# Editing a minibinder against a Rho-binding antiterminator

The starting design was a helical minibinder of 78 residues, and its target was a Rho-binding antiterminator from Cyanobacteriota, possibly just one domain of it. All structures and binding outcomes here came from computational prediction rather than laboratory measurement.

Target sequence: MDKYILVDCGFHDELEALATLRQSCRIVYRNAAGESVEIEGLIVDVYAANQADFLRMNNGIEIRLDKLVSVNDKQISFCTD

Starting binder sequence: SRLRRLQTEVIQSLMAKIKNSPSLKEIIEAIENRAEEVRRTSRSKAVLLALIQAASTWGSKVLARRKRHEERKKQQQQ

Co-folded model of the target and the binder:
Amino acid sequence: MDKYILVDCGFHDELEALATLRQSCRIVYRNAAGESVEIEGLIVDVYAANQADFLRMNNGIEIRLDKLVSVNDKQISFCTD
Amino acid sequence: SRLRRLQTEVIQSLMAKIKNSPSLKEIIEAIENRAEEVRRTSRSKAVLLALIQAASTWGSKVLARRKRHEERKKQQQQ
Repeated sequence: MDKYILVDCGFHDELEALATLRQSCRIVYRNAAGESVEIEGLIVDVYAANQADFLRMNNGIEIRLDKLVSVNDKQISFCTD
Repeated sequence: SRLRRLQTEVIQSLMAKIKNSPSLKEIIEAIENRAEEVRRTSRSKAVLLALIQAASTWGSKVLARRKRHEERKKQQQQ
């Protein structure tokens, strides 16, 4: 059971802004093997499913938001409340 | 482009304003106030519509997510 941890609202709002403005961004995330992966591209959607939040890149990659490490060198932060 | 920069400025302004204002009421008010400012200061109808569309798209996604977050917190506290 892989419990989803809520991402900070401000960080999430920034992801929505990148998607809405179609701004290319550099994303580092952890894949299923636990490895850090860096990609660059467009976020085409930020969405909710299965009690978690995800983003989808223009190349088809989907990332659960709590697996992010950084976006444009801004480190992920999590909701504490 | 110039329009893209204006759209970015509108969204960045909203994002900064709501960063420390977590209530849904404050977020709705910030979005509405910004839309009114855009209506008063727009130089053309095409620019006005493009700015309203960007702010509305971004704002509706933000509001939906924050409403979902608030609902989940209430369910967990019952």

The binder's third helix supplied most of the interface. Its Trp58 lay against target Asp13, Glu16, Ala17 and Thr20, while Arg65 and Arg66 formed salt bridges with Asp13. From the first helix, Thr8 and Ile11 rested on target Leu21. Each design below was made from, and compared with, the best so far: the incumbent.

## R4P

R4P gave a poorer predicted binder. Binder Arg4 had only grazed target Leu21, and proline made no lasting contact. With so little contact at stake, proline's tendency to disrupt helices was the likelier cause.

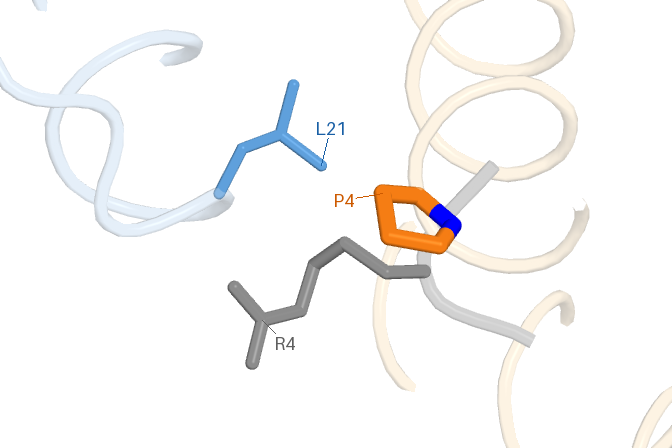
R4P beside target Leu21, with the old side chain gray, the new one orange and target residues blue. These views use one predicted model apiece and draw its polar contacts as dashes; only those that persist from model to model count as bonds in the text.

## I11T/K61R/V62I/K73R

I11T/K61R/V62I/K73R produced a far poorer predicted binder, which could not be placed reliably. Binder Ile11 had touched target Leu21, Lys61 had engaged Glu16, Asp45 and Val46, and Val62 had met Asp13; Lys73 had no regular partner. No single edit could be blamed.

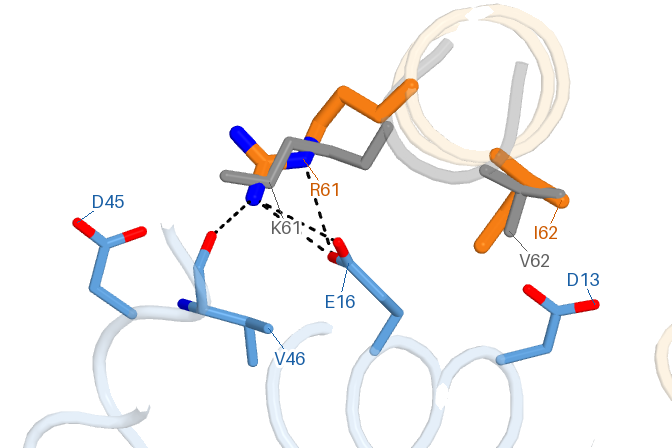
K61R and V62I near target Asp13, Glu16, Asp45 and Val46.

## Q7F

With Q7F, the design became a much poorer predicted binder. Binder Gln7 had merely brushed target Leu21, yet the bulky phenylalanine left the pose uncertain. So faint a contact did not explain the drop.

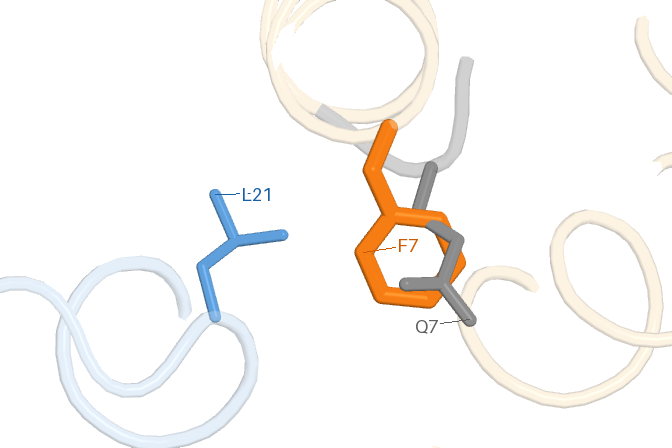
Q7F next to target Leu21.

## R4S

R4S left predicted binding about the same. Like proline, serine gave up the binder's faint touch on target Leu21, supporting the idea that proline's cost had come from the backbone.

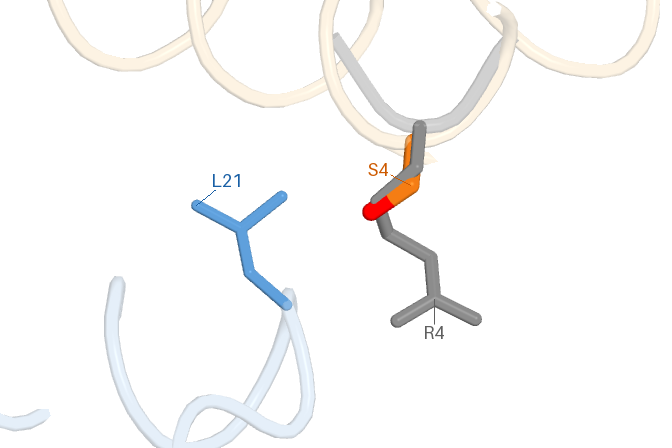
R4S next to target Leu21.

## R65N

R65N made a better predicted binder and became the incumbent. Binder Arg65 had hydrogen-bonded to target His12 and the Cys9 backbone, besides pairing with Asp13. Asparagine kept only His12 among those partners but added a hydrogen bond to Glu16, and binder His69 gained target Cys79. A compact polar group apparently fitted here well enough to outweigh a lost salt bridge.

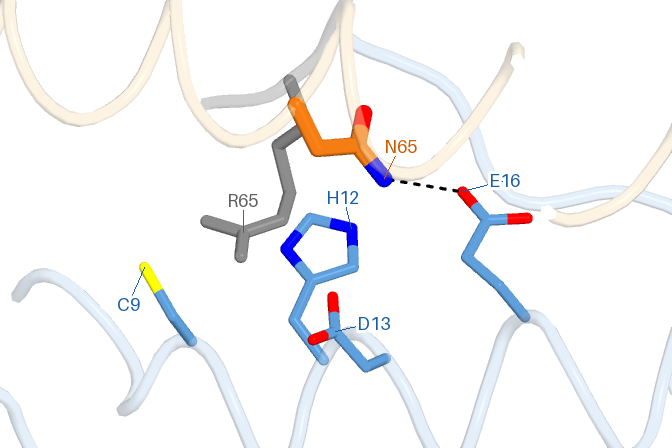
R65N among target Cys9, His12, Asp13 and Glu16.

## R4L/R66D/R68I/K73V

The R4L/R66D/R68I/K73V design was a far poorer predicted binder, without a dependable pose. In the incumbent, binder Arg4 had bonded to the target's Leu21 backbone, Arg68 had touched Ala48 and Lys73 had touched Cys79. Replacing Arg66 with aspartate put a negative charge where a salt bridge to target Asp13 had been, a plausible but unisolated cause.

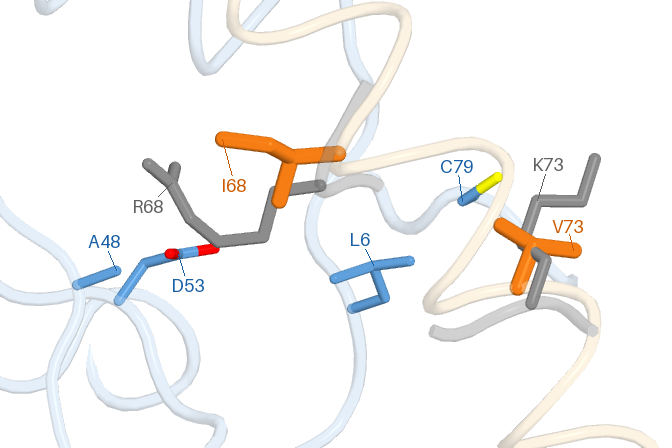
K73V and R68I with target Leu6, Ala48, Asp53 and Cys79.

## R72K

A poorer predicted binder resulted from R72K. Binder Arg72 had lain against target Leu6, Gln51 and Ala52, bonded to the Ala52 backbone and paired with Asp53. Lysine kept just the salt bridge, and neighboring binder residues lost contacts with target Cys79 and Leu6. Arginine's broad, flat guanidinium group seemed to offer more than charge.

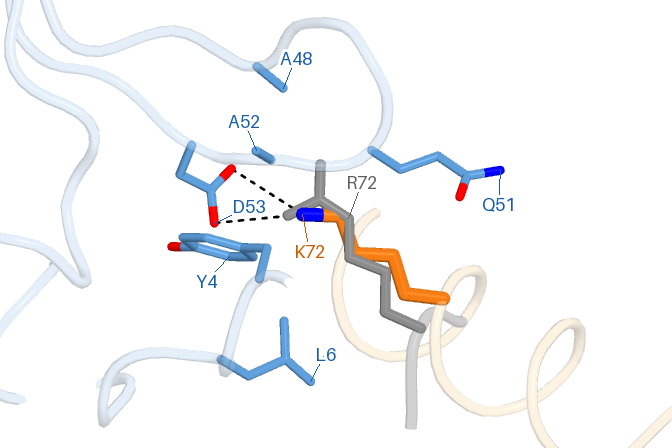
R72K near target Leu6, Gln51, Ala52 and Asp53.

## I11T

I11T alone yielded a much poorer predicted binder, whose placement was uncertain. Binder Ile11 had covered target Ala17 and Leu21, and the smaller, more polar threonine probably suited that hydrophobic patch badly. This edit may also have contributed to the earlier combined loss.

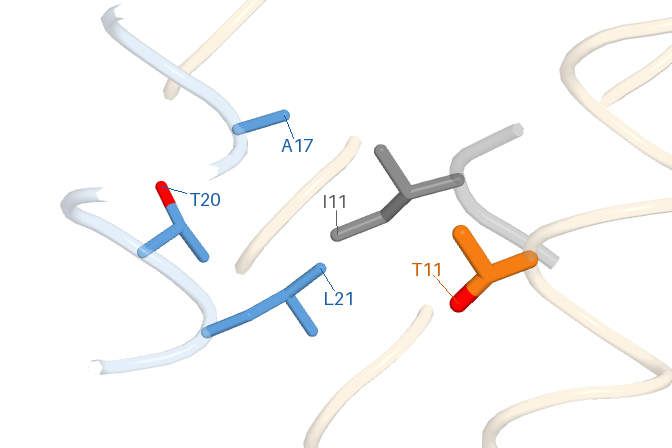
I11T, laid onto the earlier design's pose, by target Ala17, Thr20 and Leu21.

## R4M/T8R/M15R/H69D

R4M/T8R/M15R/H69D was a far poorer predicted binder. Binder positions 4 and 8 lost hydrogen bonds to target Leu21 and Gln23. Arg15 gained a salt bridge with target Glu14 but sat near another positive charge, Lys74. Binder Asp69 lost the histidine's contacts with target Cys9 and Cys79 and approached the negative Asp53. Repulsion and lost contacts may both have mattered.

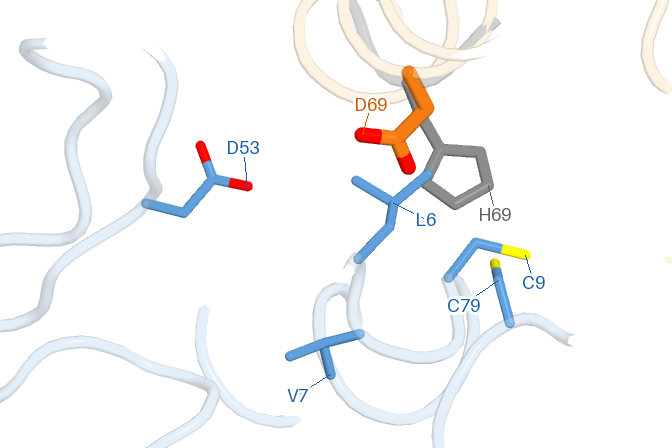
H69D among target Leu6, Cys9, Asp53 and Cys79.

## Q7E/A54P/R66I/R72Y

Q7E/A54P/R66I/R72Y also gave a far poorer predicted binder, with no trustworthy pose. Binder Gln7 and Ala54 had been marginal contacts, but proline risked distorting the third helix. Removing Arg66 and Arg72 took away the partners of target Asp13 and Asp53. These possible costs could not be separated.

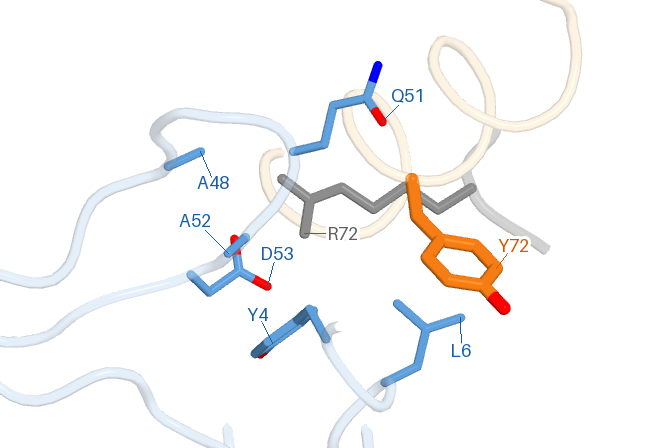
R72Y, laid onto the earlier design's pose, near target Leu6, Gln51, Ala52 and Asp53.

## R4K/T57N/R66K/Q76Y

After R4K/T57N/R66K/Q76Y, the design was a much poorer predicted binder and its pose was unresolved. Binder Arg4, Thr57, Arg66 and Gln76 had contacted target Leu21, Thr20, Asp13 and Leu6, respectively. Both lysines preserved charge, and the contacts did not reveal which edit mattered.

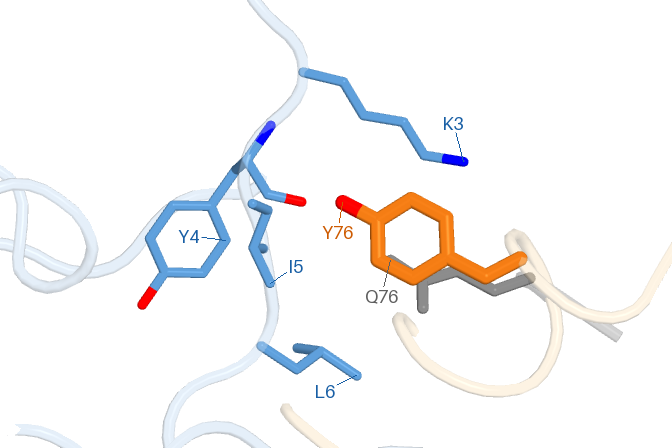
Q76Y, laid onto the earlier design's pose, beside target Tyr4 and Leu6.

## I18L

I18L made a far poorer predicted binder. Binder Ile18, in a loop, lost a glancing contact with target Asp13, and Lys61 lost its bond to the target's Val46 backbone. These modest changes hardly explained the drop; altered branching might have disturbed the binder's own packing.

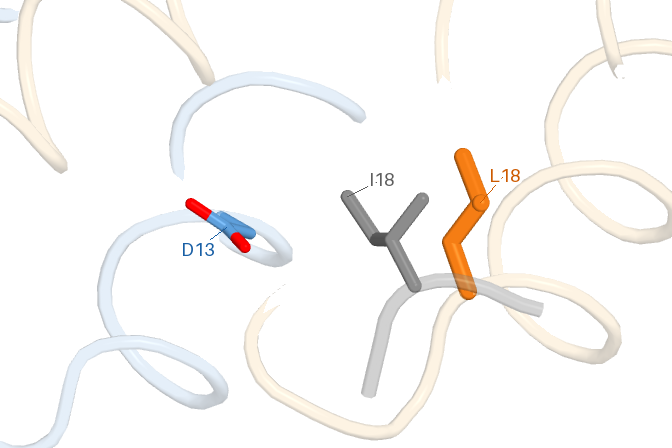
I18L near target Asp13.

## R68S

Predicted binding was essentially unchanged by R68S, and the incumbent stayed. Serine gave up binder Arg68's contact with target Ala48, while Arg72 lost its backbone bond to target Ala52 and Gln76 left target Leu6. Position 68 therefore appeared tolerant.

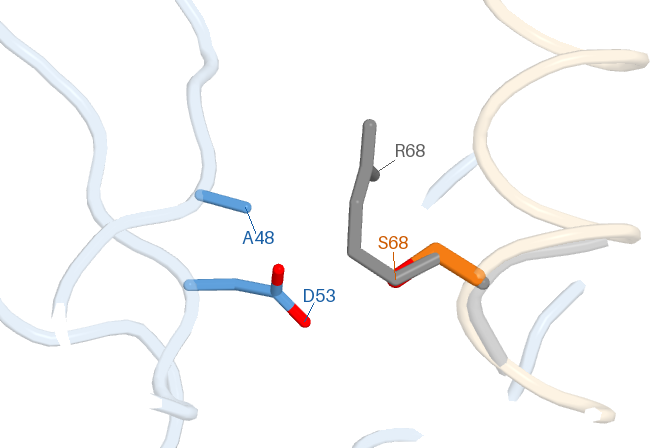
R68S near target Ala48 and Asp53.

## R4M/T8R/A54G/N65R

Combining R4M/T8R/A54G/N65R gave a far poorer predicted binder that could not be positioned with confidence. The edits replaced binder residues bonded to target Leu21 and Gln23, put flexible glycine in the third helix, and removed Asn65, the partner of target His12 and Glu16. Reversing the earlier gain probably hurt, though its share was unknown.

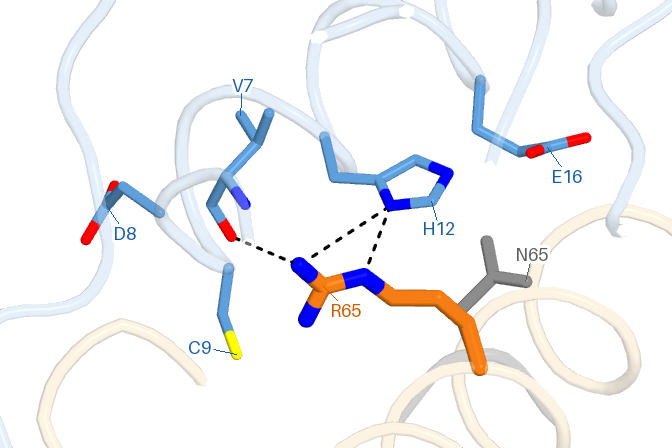
N65R near target Cys9, His12 and Glu16.

## R4M/K61R

R4M/K61R was neither a better nor a poorer predicted binder, and was not kept. Binder Met4 let go of target Leu21. Arg61 retained lysine's bond to the target's Val46 backbone and added salt bridges with Glu16 and Asp45. Either the effects cancelled or neither mattered much.

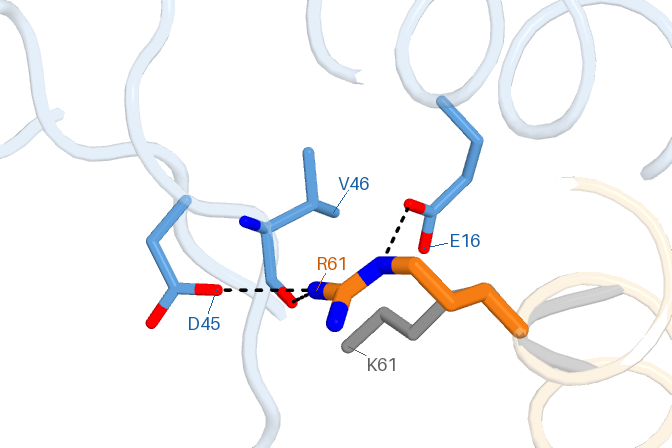
K61R with target Glu16, Asp45 and Val46.

## S23A/E26M

S23A/E26M produced a better predicted binder, the new incumbent. Neither position, both in the binder's second helix, had made consistent contact. Now Ala23 met target Asp13 and Glu14, and Met26 lay across Glu14, Ala17 and Leu18. Binder Ile27 and Ala30 took over target Leu21 from Thr8 and Ile11. Removing a negative charge and adding hydrophobic surface plausibly drew this helix onto the target, though neither edit was tested alone.

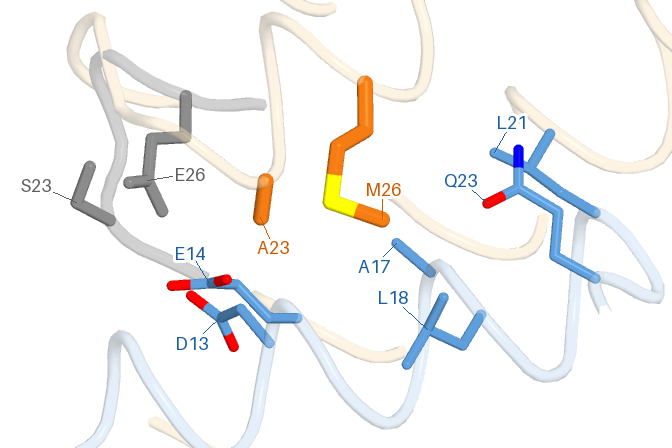
E26M and S23A, with the old binder laid onto the new pose, by target Asp13, Glu14, Ala17 and Leu18.

## W58Q/Q77R

With W58Q/Q77R came a far poorer predicted binder and no reliable pose. Binder Trp58 had bonded to the target's Asp13 backbone and covered Glu16, Ala17 and Thr20, whereas Gln77 had only skimmed Asp81. Losing the large indole ring was the likelier cause.

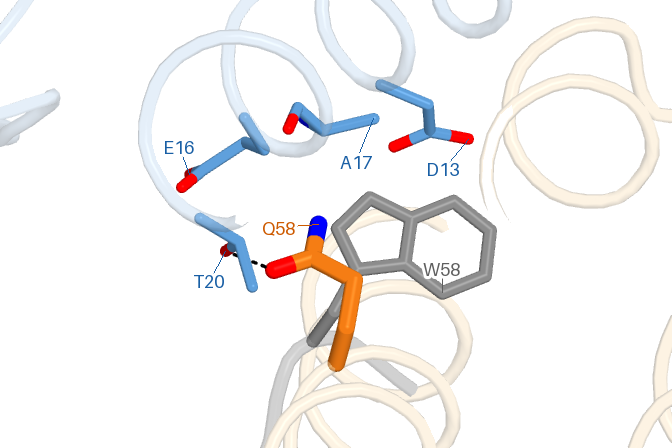
W58Q against target Asp13, Glu16, Ala17 and Thr20.

## K19P/K61A/N65H/R68I

K19P/K61A/N65H/R68I gave a better predicted binder and replaced the incumbent. Binder His65 kept the hydrogen bond to target His12 and added one to Asp53. Ala61 still touched target Glu16 but lost the salt bridge, and Ile68 gave up both Ala48 and a salt bridge with Asp53. Loop position 19 stayed clear of the target. Histidine's new bond or a stiffer loop might have helped, but no edit could be credited individually.

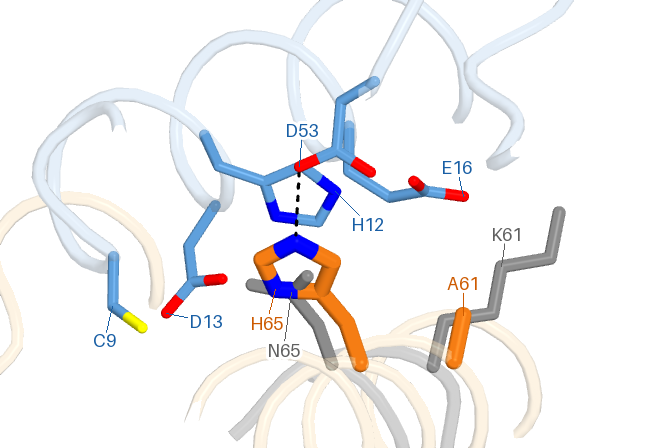
N65H and K61A near target His12, Asp13, Glu16 and Asp53.

## What this target wants from a binder

The best design overall carried K19P/S23A/E26M/K61A/R65H/R68I. It was a far better predicted binder than the start, with a confidently modelled interface.

Final binder sequence: SRLRRLQTEVIQSLMAKIPNSPALKMIIEAIENRAEEVRRTSRSKAVLLALIQAASTWGSAVLAHRKIHEERKKQQQQ

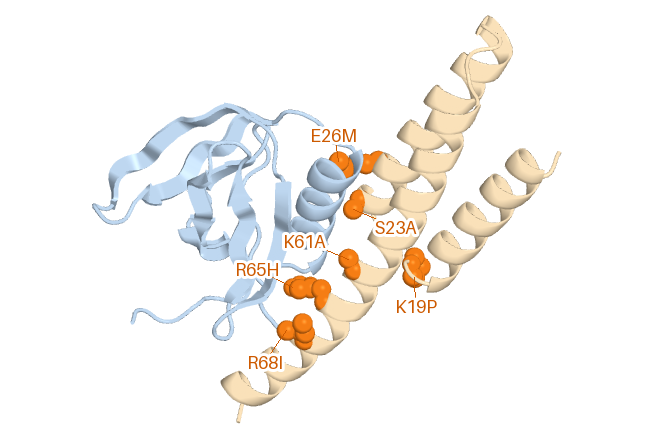
The whole final complex, with the target pale blue, the binder pale orange and side chains that differ from the start as orange spheres.

The predictions favored hydrophobic cover for the target helix bearing Ala17, Leu18 and Leu21. Binder Ile11 mattered while it supplied that cover; later Met26, Ile27 and Ala30 did the job, beside a small Ala23 and the large aromatic Trp58.

Along the binder's third helix, they favored a neutral hydrogen-bonding residue, asparagine or histidine, at position 65 facing target His12, and arginine at 72 facing Ala52 and Asp53. Arg66, paired with target Asp13, and His69, against Leu6, Cys9 and Cys79, also looked worth keeping, although they were changed only in combinations. Binder Lys73, Gln76 and Gln77 extended the interface toward the target's chain ends. Positions 61 and 68 did not appear to need their salt bridges.

The predictions argued against proline within helices, acidic residues near target Asp13 or Asp53, and a bulky aromatic at binder position 7. They also discouraged treating similar side chains as interchangeable, since R72K and I18L each weakened predicted binding.